Mutating a nanobody against a Pseudomonas phage tail protein

Our target is a phage tail protein from Pseudomonas, or possibly one domain of it: MLDTNIHENLSTLTASQLAKLLVMRKGLEFGYTYSFTDDDGQDIDIDLAFLAAAPGDLLETMFDENEHDDAINEVRYEADAVSGIPEWCHYSWGRNYEVDVKAFILPDGRALAFCEMSGGGKHGEPDAYPWVEEAKFIRVSGKTERVIIEYQFEEIPEAPEAQP

Our starting binder is a nanobody of 118 residues: QVQLQESGGGLVQAGGSLRLSCAASAAISSINAIGWYRQAPGKERAAAAAALRSGGDWAADSVKGRFTISRDNAKNTVYLQMNSLKPEDTAVYYCAAFTADGGYKRYWGQGTQVTVSS

The predicted pose of the binder on its target:
């Protein structure tokens, strides 16, 4: 679940604006430098406090004026799996990719959902960053919790006569 | 234009507390965010904590649980309560405000020194 303090008012953001906010937060975590030029021509440095206060149209401007490199792809792995949603992922990635839906859970009962692609191998990532522009709000209607059992192991010491 | 005046800096021993004040020349309820940045010797200025216009608070992970921001709208003043201070909190603390009215602008105070001795 996203922290309640990532933005002053999540209800004012479109899904794409929130996705852009999350990418820029990841970029700052990676140590990228972000800035934008204000109406007076002054460069404003962007940090997490500034992102938390920025209106949605400013988030779009800041996103467009900066490069995001690995951050735009890496933010996705923090999202949760969502079941039963393949029909709204409408673009084709080709047969070398699997397409799933993932979402960031919001504290207000919504989630920011997007199509996630995996696979590809030697074919690489598709062009552009469509998930940011195509992200959508969905309503959380429930959850299923599953226990994953992961065994830790250690080697059993060999008998001394077995080793020279 | 928003003018900011901070006060309350000084010398304190590790584990101690200090309270900073920042008085704004504009109603803090109309400022998108107002709070503190800090600059330690040899480091870049970094955001520490801020009061958001919606009434929520933001704080950097390095100070969460130790620093608390509060506001007095009648006095146009924001406070930073700093508890469990560590020598690494030694820095110049700058009050800062961000506004979106008439353009996106950030305003700075003059800074106040906080020194935490071991």
């Amino acid at each position: 679940m996203l922290d309640t303090n990532i933005h002053e008012n999540l209800s004012t953001l479109t899904a794409s604006q929130l996705a852009k906010l999350l990418v820029m937060r990841k970029g700052l975590e990676f140590g990228y430098t972000y800035s934008f030029t204000d109406d007076d021509g002054q460069d404003i440095d962007i940090d997490l406090a500034f992102l938390a206060a920025a209106p949605g149209d400013l988030l779009e401007t800041m996103f467009d004026e900066n490069e995001h490199d690995d951050a735009i792809n890496e933010v996705r792995y923090e999202a949760d799996a969502v079941s039963g949603i393949p029909e709204w992922c409408h673009y084709s990635w080709g047969r070398n990719y699997e397409v799933d839906v993932k979402a960031f859970i919001l504290p207000d009962g919504r989630a920011l959902a997007f199509c996630e692609m995996s696979g590809g191998g030697k074919h690489g990532e598709p062009d552009a960053y469509p998930w940011v522009e195509e992200a959508k709000f969905i309503r959380v209607s429930g959850k299923t919790e599953r226990v994953i059992i992961e065994y830790q192991f250690e080697e059993i010491p060999e008998a001394p006569e077995a080793q020279p | 234009q928003v003018q900011l005046q901070e006060s309350g800096g000084g010398l304190v021993q590790a584990g101690g507390s200090l309270r900073l004040s920042c008085a704004a020349s504009a109603a803090i309820s109309s400022i998108n965010a107002i709070g503190w940045y800090r600059q330690a010797p040899g480091k870049e200025r970094a955001a520490a904590a801020a009061a958001l216009r919606s009434g929520g608070d933001w704080a950097a992970d390095s100070v969460k649980g130790r620093f608390t921001i509060s506001r007095d709208n009648a006095k146009n003043t924001v406070y930073l309560q700093m508890n469990s201070l560590k020598p690494e909190d030694t820095a110049v603390y700058y009050c800062a405000a961000f506004t979106a009215d008439g353009g996106y602008k950030r305003y700075w105070g003059q800074g106040t020194q906080v020194t935490v001795s071991s």

The site has a nonpolar patch, including target Phe36, Ala49, Phe50 and Leu58, and several acidic residues. From the binder, CDR2 meets target Glu8 and the helix around Ala49, CDR3 reaches the phenylalanines and Asp40, and framework Tyr37 hydrogen-bonds to target Asp47. Numbering runs sequentially along each chain, without an antibody scheme.

Nothing here is measured experimentally; structures and binding effects are both computational predictions. Each trial mutates the best design so far, the template, and is compared with it.

1. We begin with N32I in CDR1 and W58I in CDR2, and the pair ranks worse. Binder Trp58 lies against target Leu48, Ala49 and Ala52, while binder Asn32 only grazes the site. The variant cannot be placed reliably. Losing the broad indole surface may matter, but we cannot separate the mutations.

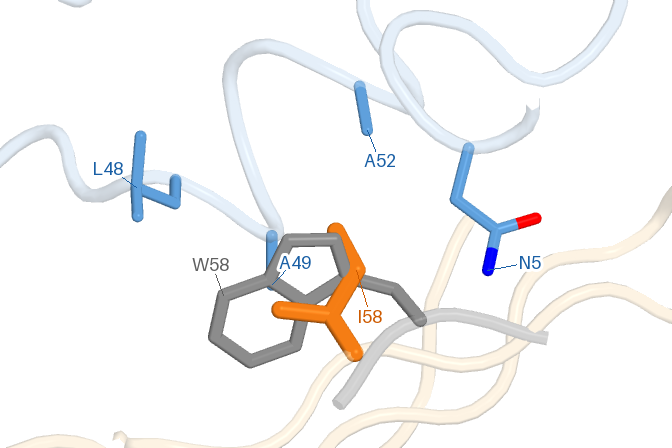
W58I near target Asn5, Leu48, Ala49 and Ala52, with the old side chain gray, the new orange and target residues blue. Here and below, any dashes link polar atoms that lie close in one sampled model; some don't hold up in repeat predictions, and the text doesn't count them.

2. With I31F in CDR1, the predicted effect is positive, and this becomes the template. Neither isoleucine nor phenylalanine holds a steady contact with the target, so contacts do not explain the gain. The ring might help shape the loop.

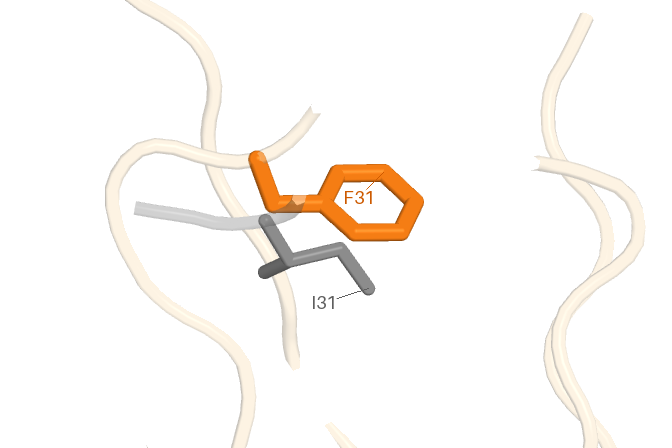
I31F, with no target residue near enough to draw.

3. Combining A33L in CDR1 with W58M in CDR2 increases predicted affinity, and both are carried forward. Binder Ala33 only brushes target Ala53, whereas leucine rests on Ala49, Phe50 and Ala53. Methionine keeps the tryptophan's partners, and binder Tyr104 and Lys105 gain contacts with target Asp39. Better coverage of the nonpolar helix is a plausible cause, though neither mutation is tested alone.

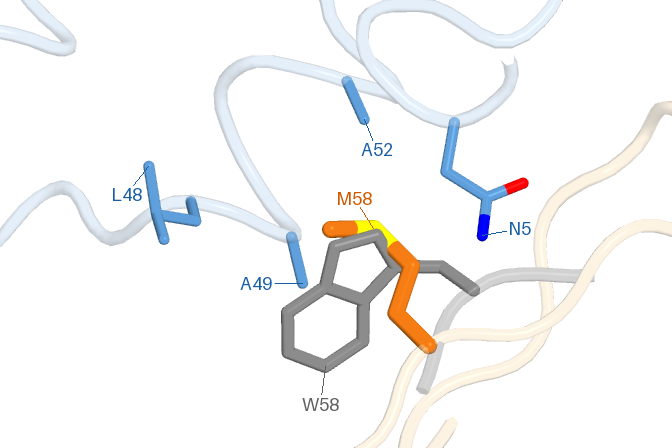
W58M beside target Asn5, Leu48, Ala49 and Ala52.

4. Now take L33I in CDR1 with Y104G in CDR3. This ranks far worse and gives no dependable pose. Glycine removes the ring that covers target Phe36 and Leu58, and may loosen a backbone that hydrogen-bonds to target Asp39. Isoleucine's different branching could also contribute.

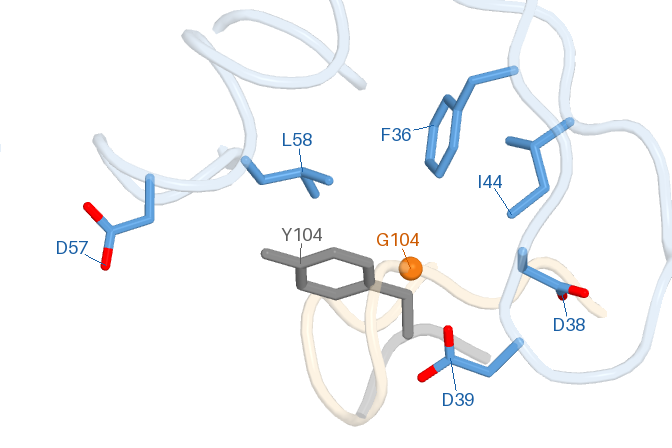
Y104G with target Phe36, Asp39 and Leu58.

5. D57Y in CDR2 together with G103E in CDR3 is computed to be strongly unfavorable. The original residues make only glancing contact, with target Asn5 and Asp39 respectively, and the variant's placement is uncertain. Repulsion between the new glutamate and the target's acidic loop is one possibility.

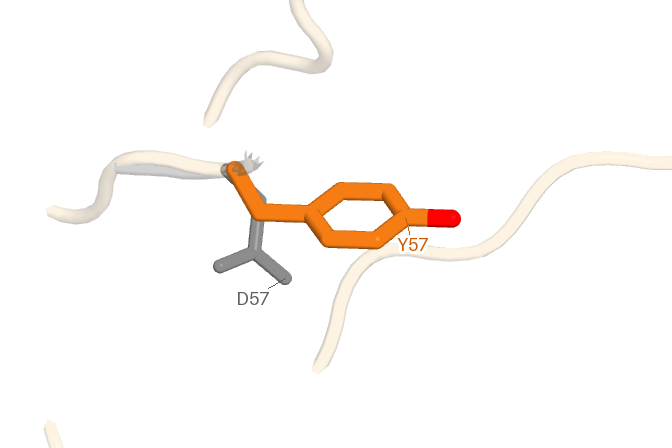
D57Y overlaid on the template's pose, with no target residue near enough to draw.

6. G103L, alone in CDR3, leaves predicted affinity about the same, so the template stays. Leucine now leans on target Asp39, and binder Arg53 gains a salt bridge to target Glu8. Binder Lys105 and Arg106 lose packing, however, so gains and losses may cancel.

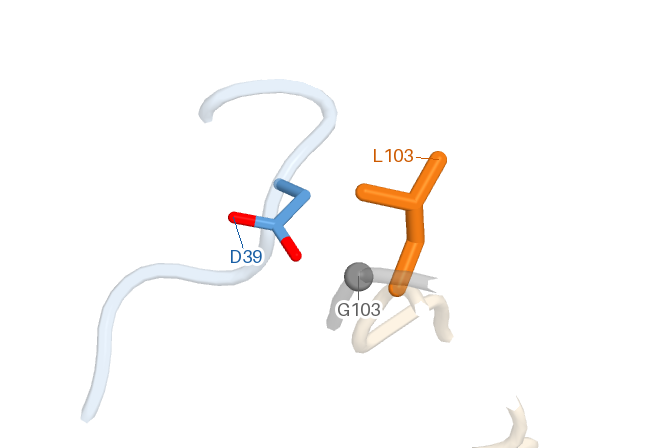
G103L next to target Asp39.

7. For F98L in CDR3, predicted affinity decreases sharply. Binder Phe98 sits among target Phe36, Ile44, Phe50 and Leu58, and with leucine no convincing pose emerges. Hydrophobicity alone seems insufficient: this cluster probably needs the reach and flat face of the ring.

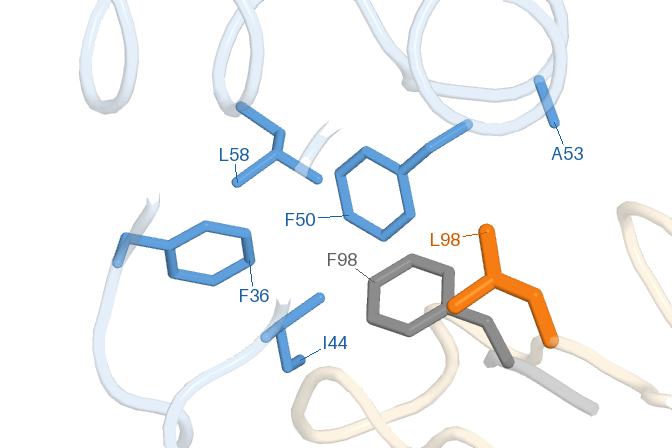
F98L among target Phe36, Ile44, Phe50 and Leu58.

8. L33Y in CDR1 ranks worse. Tyrosine touches the same target residues as leucine, Ala49, Phe50 and Ala53, but binder Leu52 leaves target Ala53 and binder Ser54 loses its backbone hydrogen bond to target Glu8. The larger side chain may crowd CDR2.

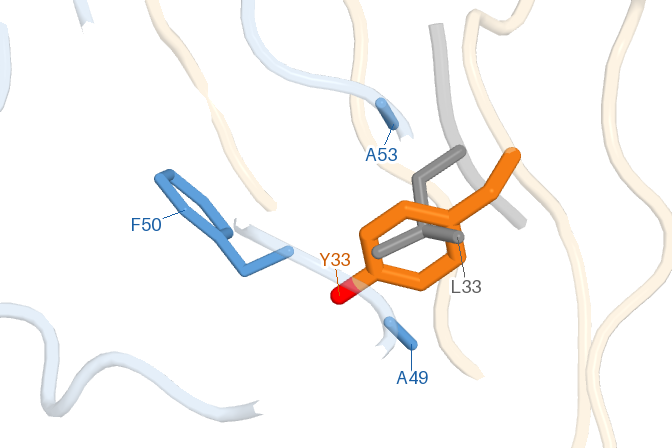
L33Y against target Ala49, Phe50 and Ala53.

9. Turning to CDR2, L52N has a large negative predicted effect. Binder Leu52 spans target Glu8, Ala52 and Ala53, while asparagine keeps only Glu8. The side chains are similar in size, which suggests that a polar amide is a poor partner for the alanines' methyl groups.

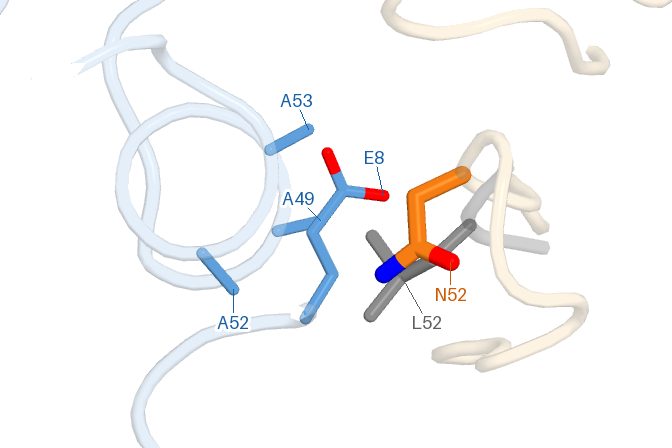
L52N with target Glu8, Ala49, Ala52 and Ala53.

10. Next door, R53S is computed to be unfavorable. Serine keeps the backbone hydrogen bond to target Glu8 and even adds one from its side chain. That apparently fails to make up for losing a positive charge near the glutamate, or for the packing lost by binder Lys105 and Arg106.

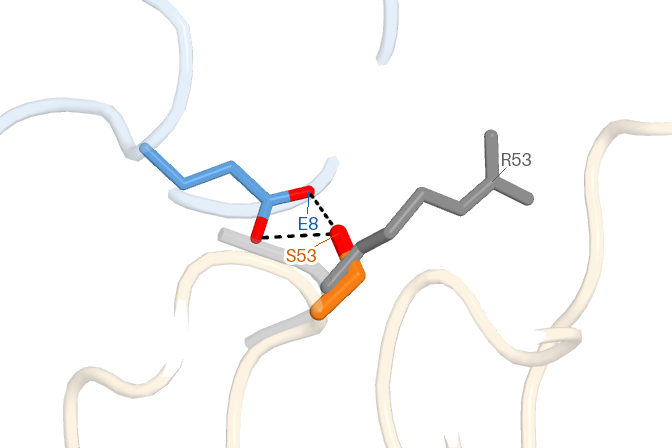
R53S beside target Glu8.

11. With N32Y in CDR1, the design ranks far worse. In the template, binder Asn32 hydrogen-bonds to the backbone of target Ala53. We have no trustworthy pose for the variant, but tyrosine is probably too long to reproduce that bond.

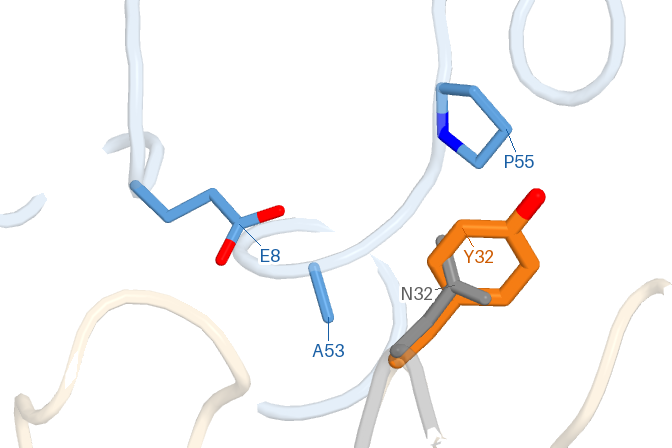
N32Y near target Glu8, Ala53 and Pro55.

12. When N32T in CDR1 is paired with G103Y in CDR3, predicted affinity decreases. Threonine touches target Ala53 but lacks the hydrogen bond to its backbone. Tyrosine lies on target Asp39 and Asp40 and hydrogen-bonds to the latter, while binder Leu52, Lys105 and Arg106 lose packing. Either mutation could be responsible; new contacts do not guarantee a gain.

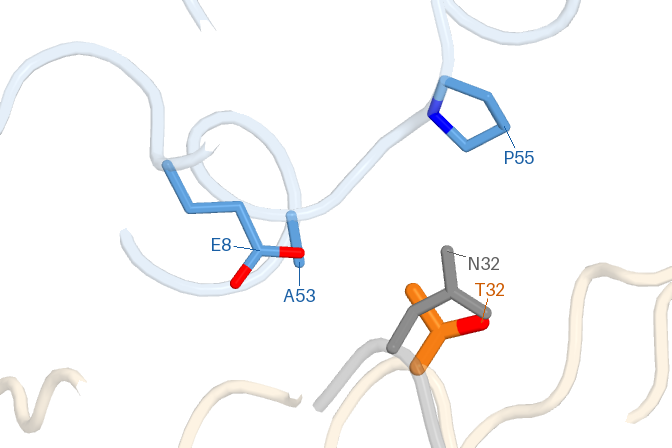
N32T near target Glu8, Ala53 and Pro55.

13. D57L in CDR2 with R106T in CDR3 is computed to be favorable, and both enter the template. Binder Leu57 makes a backbone hydrogen bond to target Asn5, which binder Met58 now also touches. Threonine gives up arginine's contacts with target Gln42 and Phe50, keeps Ile44, and bonds to Asp38 through its hydroxyl as well as its backbone. That bond may help, as may removing an aspartate near an acidic target, but we cannot divide the credit.

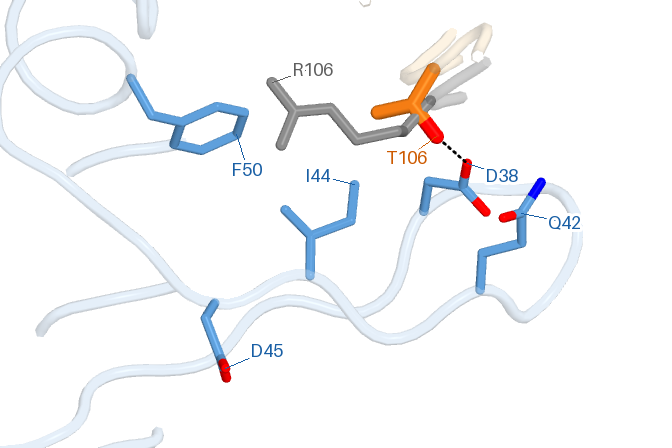
R106T with target Asp38, Gln42, Ile44 and Phe50.

14. L52D in CDR2 lowers predicted affinity greatly. Aspartate loses target Ala52 and Ala53 and brings a negative charge close to Glu8; binder Asn32 also loses its hydrogen bond. Since neutral asparagine fares badly too, lost nonpolar packing is the likely common cause, with repulsion perhaps adding to it.

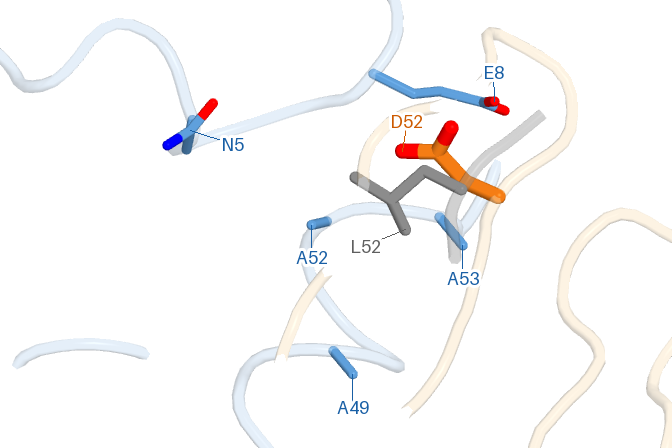
L52D with target Glu8, Ala52 and Ala53.

15. For Y104S in CDR3, the predicted effect is strongly negative. The backbone hydrogen bonds to target Asp39 survive, but the packing against target Phe36 and Leu58 disappears and the binder shifts. Those bonds apparently cannot substitute for the ring.

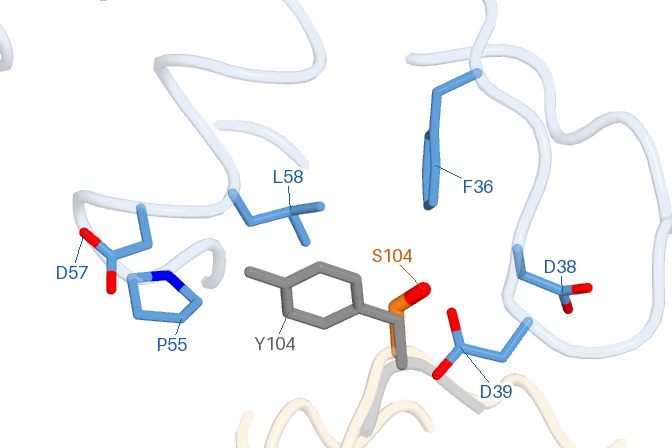
Y104S near target Phe36, Asp39 and Leu58.

16. At the same position, Y104D ranks far worse than the template. Aspartate keeps the backbone bonds and touches target Asp38, but leaves Phe36 and Leu58 and puts a like charge beside Asp39. The pose moves again. Given the serine result, the missing ring may be explanation enough.

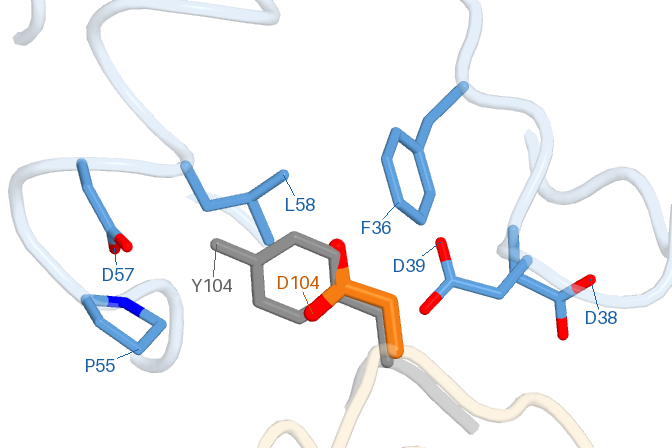
Y104D near target Phe36, Asp38, Asp39 and Leu58.

17. N32Y in CDR1 returns with K105Y in CDR3, and the combination is computed to be unfavorable. Binder Tyr32 trades the hydrogen bond to target Ala53 for contact with target Pro55. Binder Tyr105 rests on target Asp39 and Asp40 but cannot make lysine's salt bridge. Both swap a polar interaction for packing, and either may be costly.

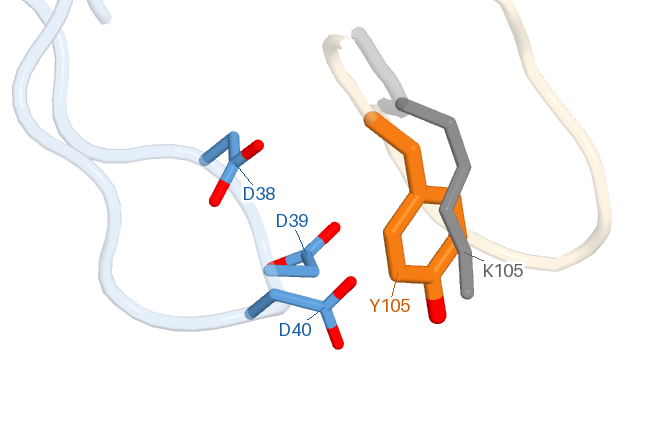
K105Y beside target Asp38, Asp39 and Asp40.

18. With L52R in CDR2 and Y104M in CDR3, predicted affinity decreases steeply. No reliable pose is found, so we can only reason from the template. Arginine might pair with target Glu8, but brings charge to a position facing two alanines, and methionine lacks the flat ring that covers target Phe36 and Leu58.

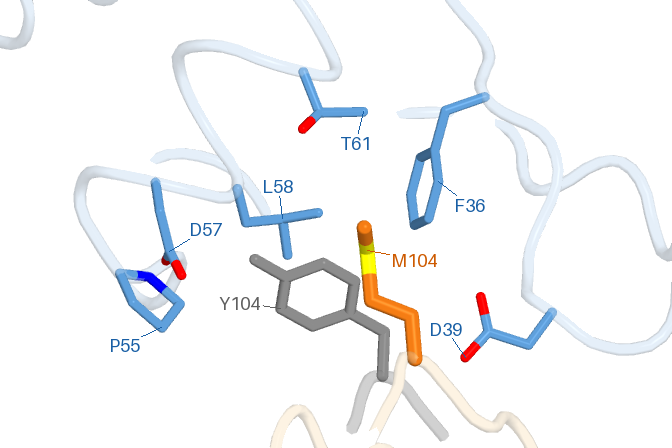
Y104M near target Phe36, Asp39 and Leu58.

The best design overall comes from trial 13. It carries I31F, A33L, D57L, W58M and R106T, ranks far better than the start, and has a confidently predicted interface.

Its sequence is: QVQLQESGGGLVQAGGSLRLSCAASAAISSFNLIGWYRQAPGKERAAAAAALRSGGLMAADSVKGRFTISRDNAKNTVYLQMNSLKPEDTAVYYCAAFTADGGYKTYWGQGTQVTVSS

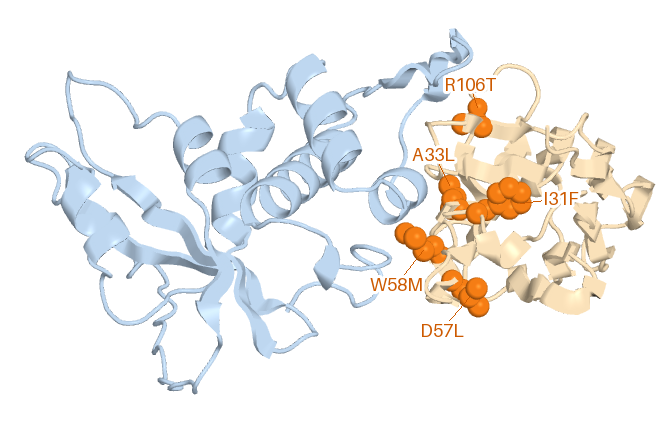
The final complex, with the target pale blue, the binder pale orange and the mutated side chains as orange spheres.

So what does this target want? The predictions favor aromatic rings at binder positions 98 and 104, covering target Phe36, Phe50 and Leu58. Along the target helix from Leu48 to Ala53, they favor medium-sized nonpolar side chains: binder Leu52, Leu33 and, on evidence from a paired mutation, Met58.

Around that core, they favor well-matched polar groups. Binder Asn32 bonds to the backbone of target Ala53, and binder Arg53 and Lys105 offer positive charges to target Glu8 and Asp40. Binder Thr106, bonding to target Asp38, and binder Leu57, beside target Asn5, are favored as a pair. Binder Phe31 helps without steady contact, while the bond from binder Tyr37 to target Asp47 remains untested.

The predictions argue against removing either CDR3 ring, making position 52 polar, putting tyrosine at 32 or 33, or adding acidic side chains near target Glu8 and Asp39.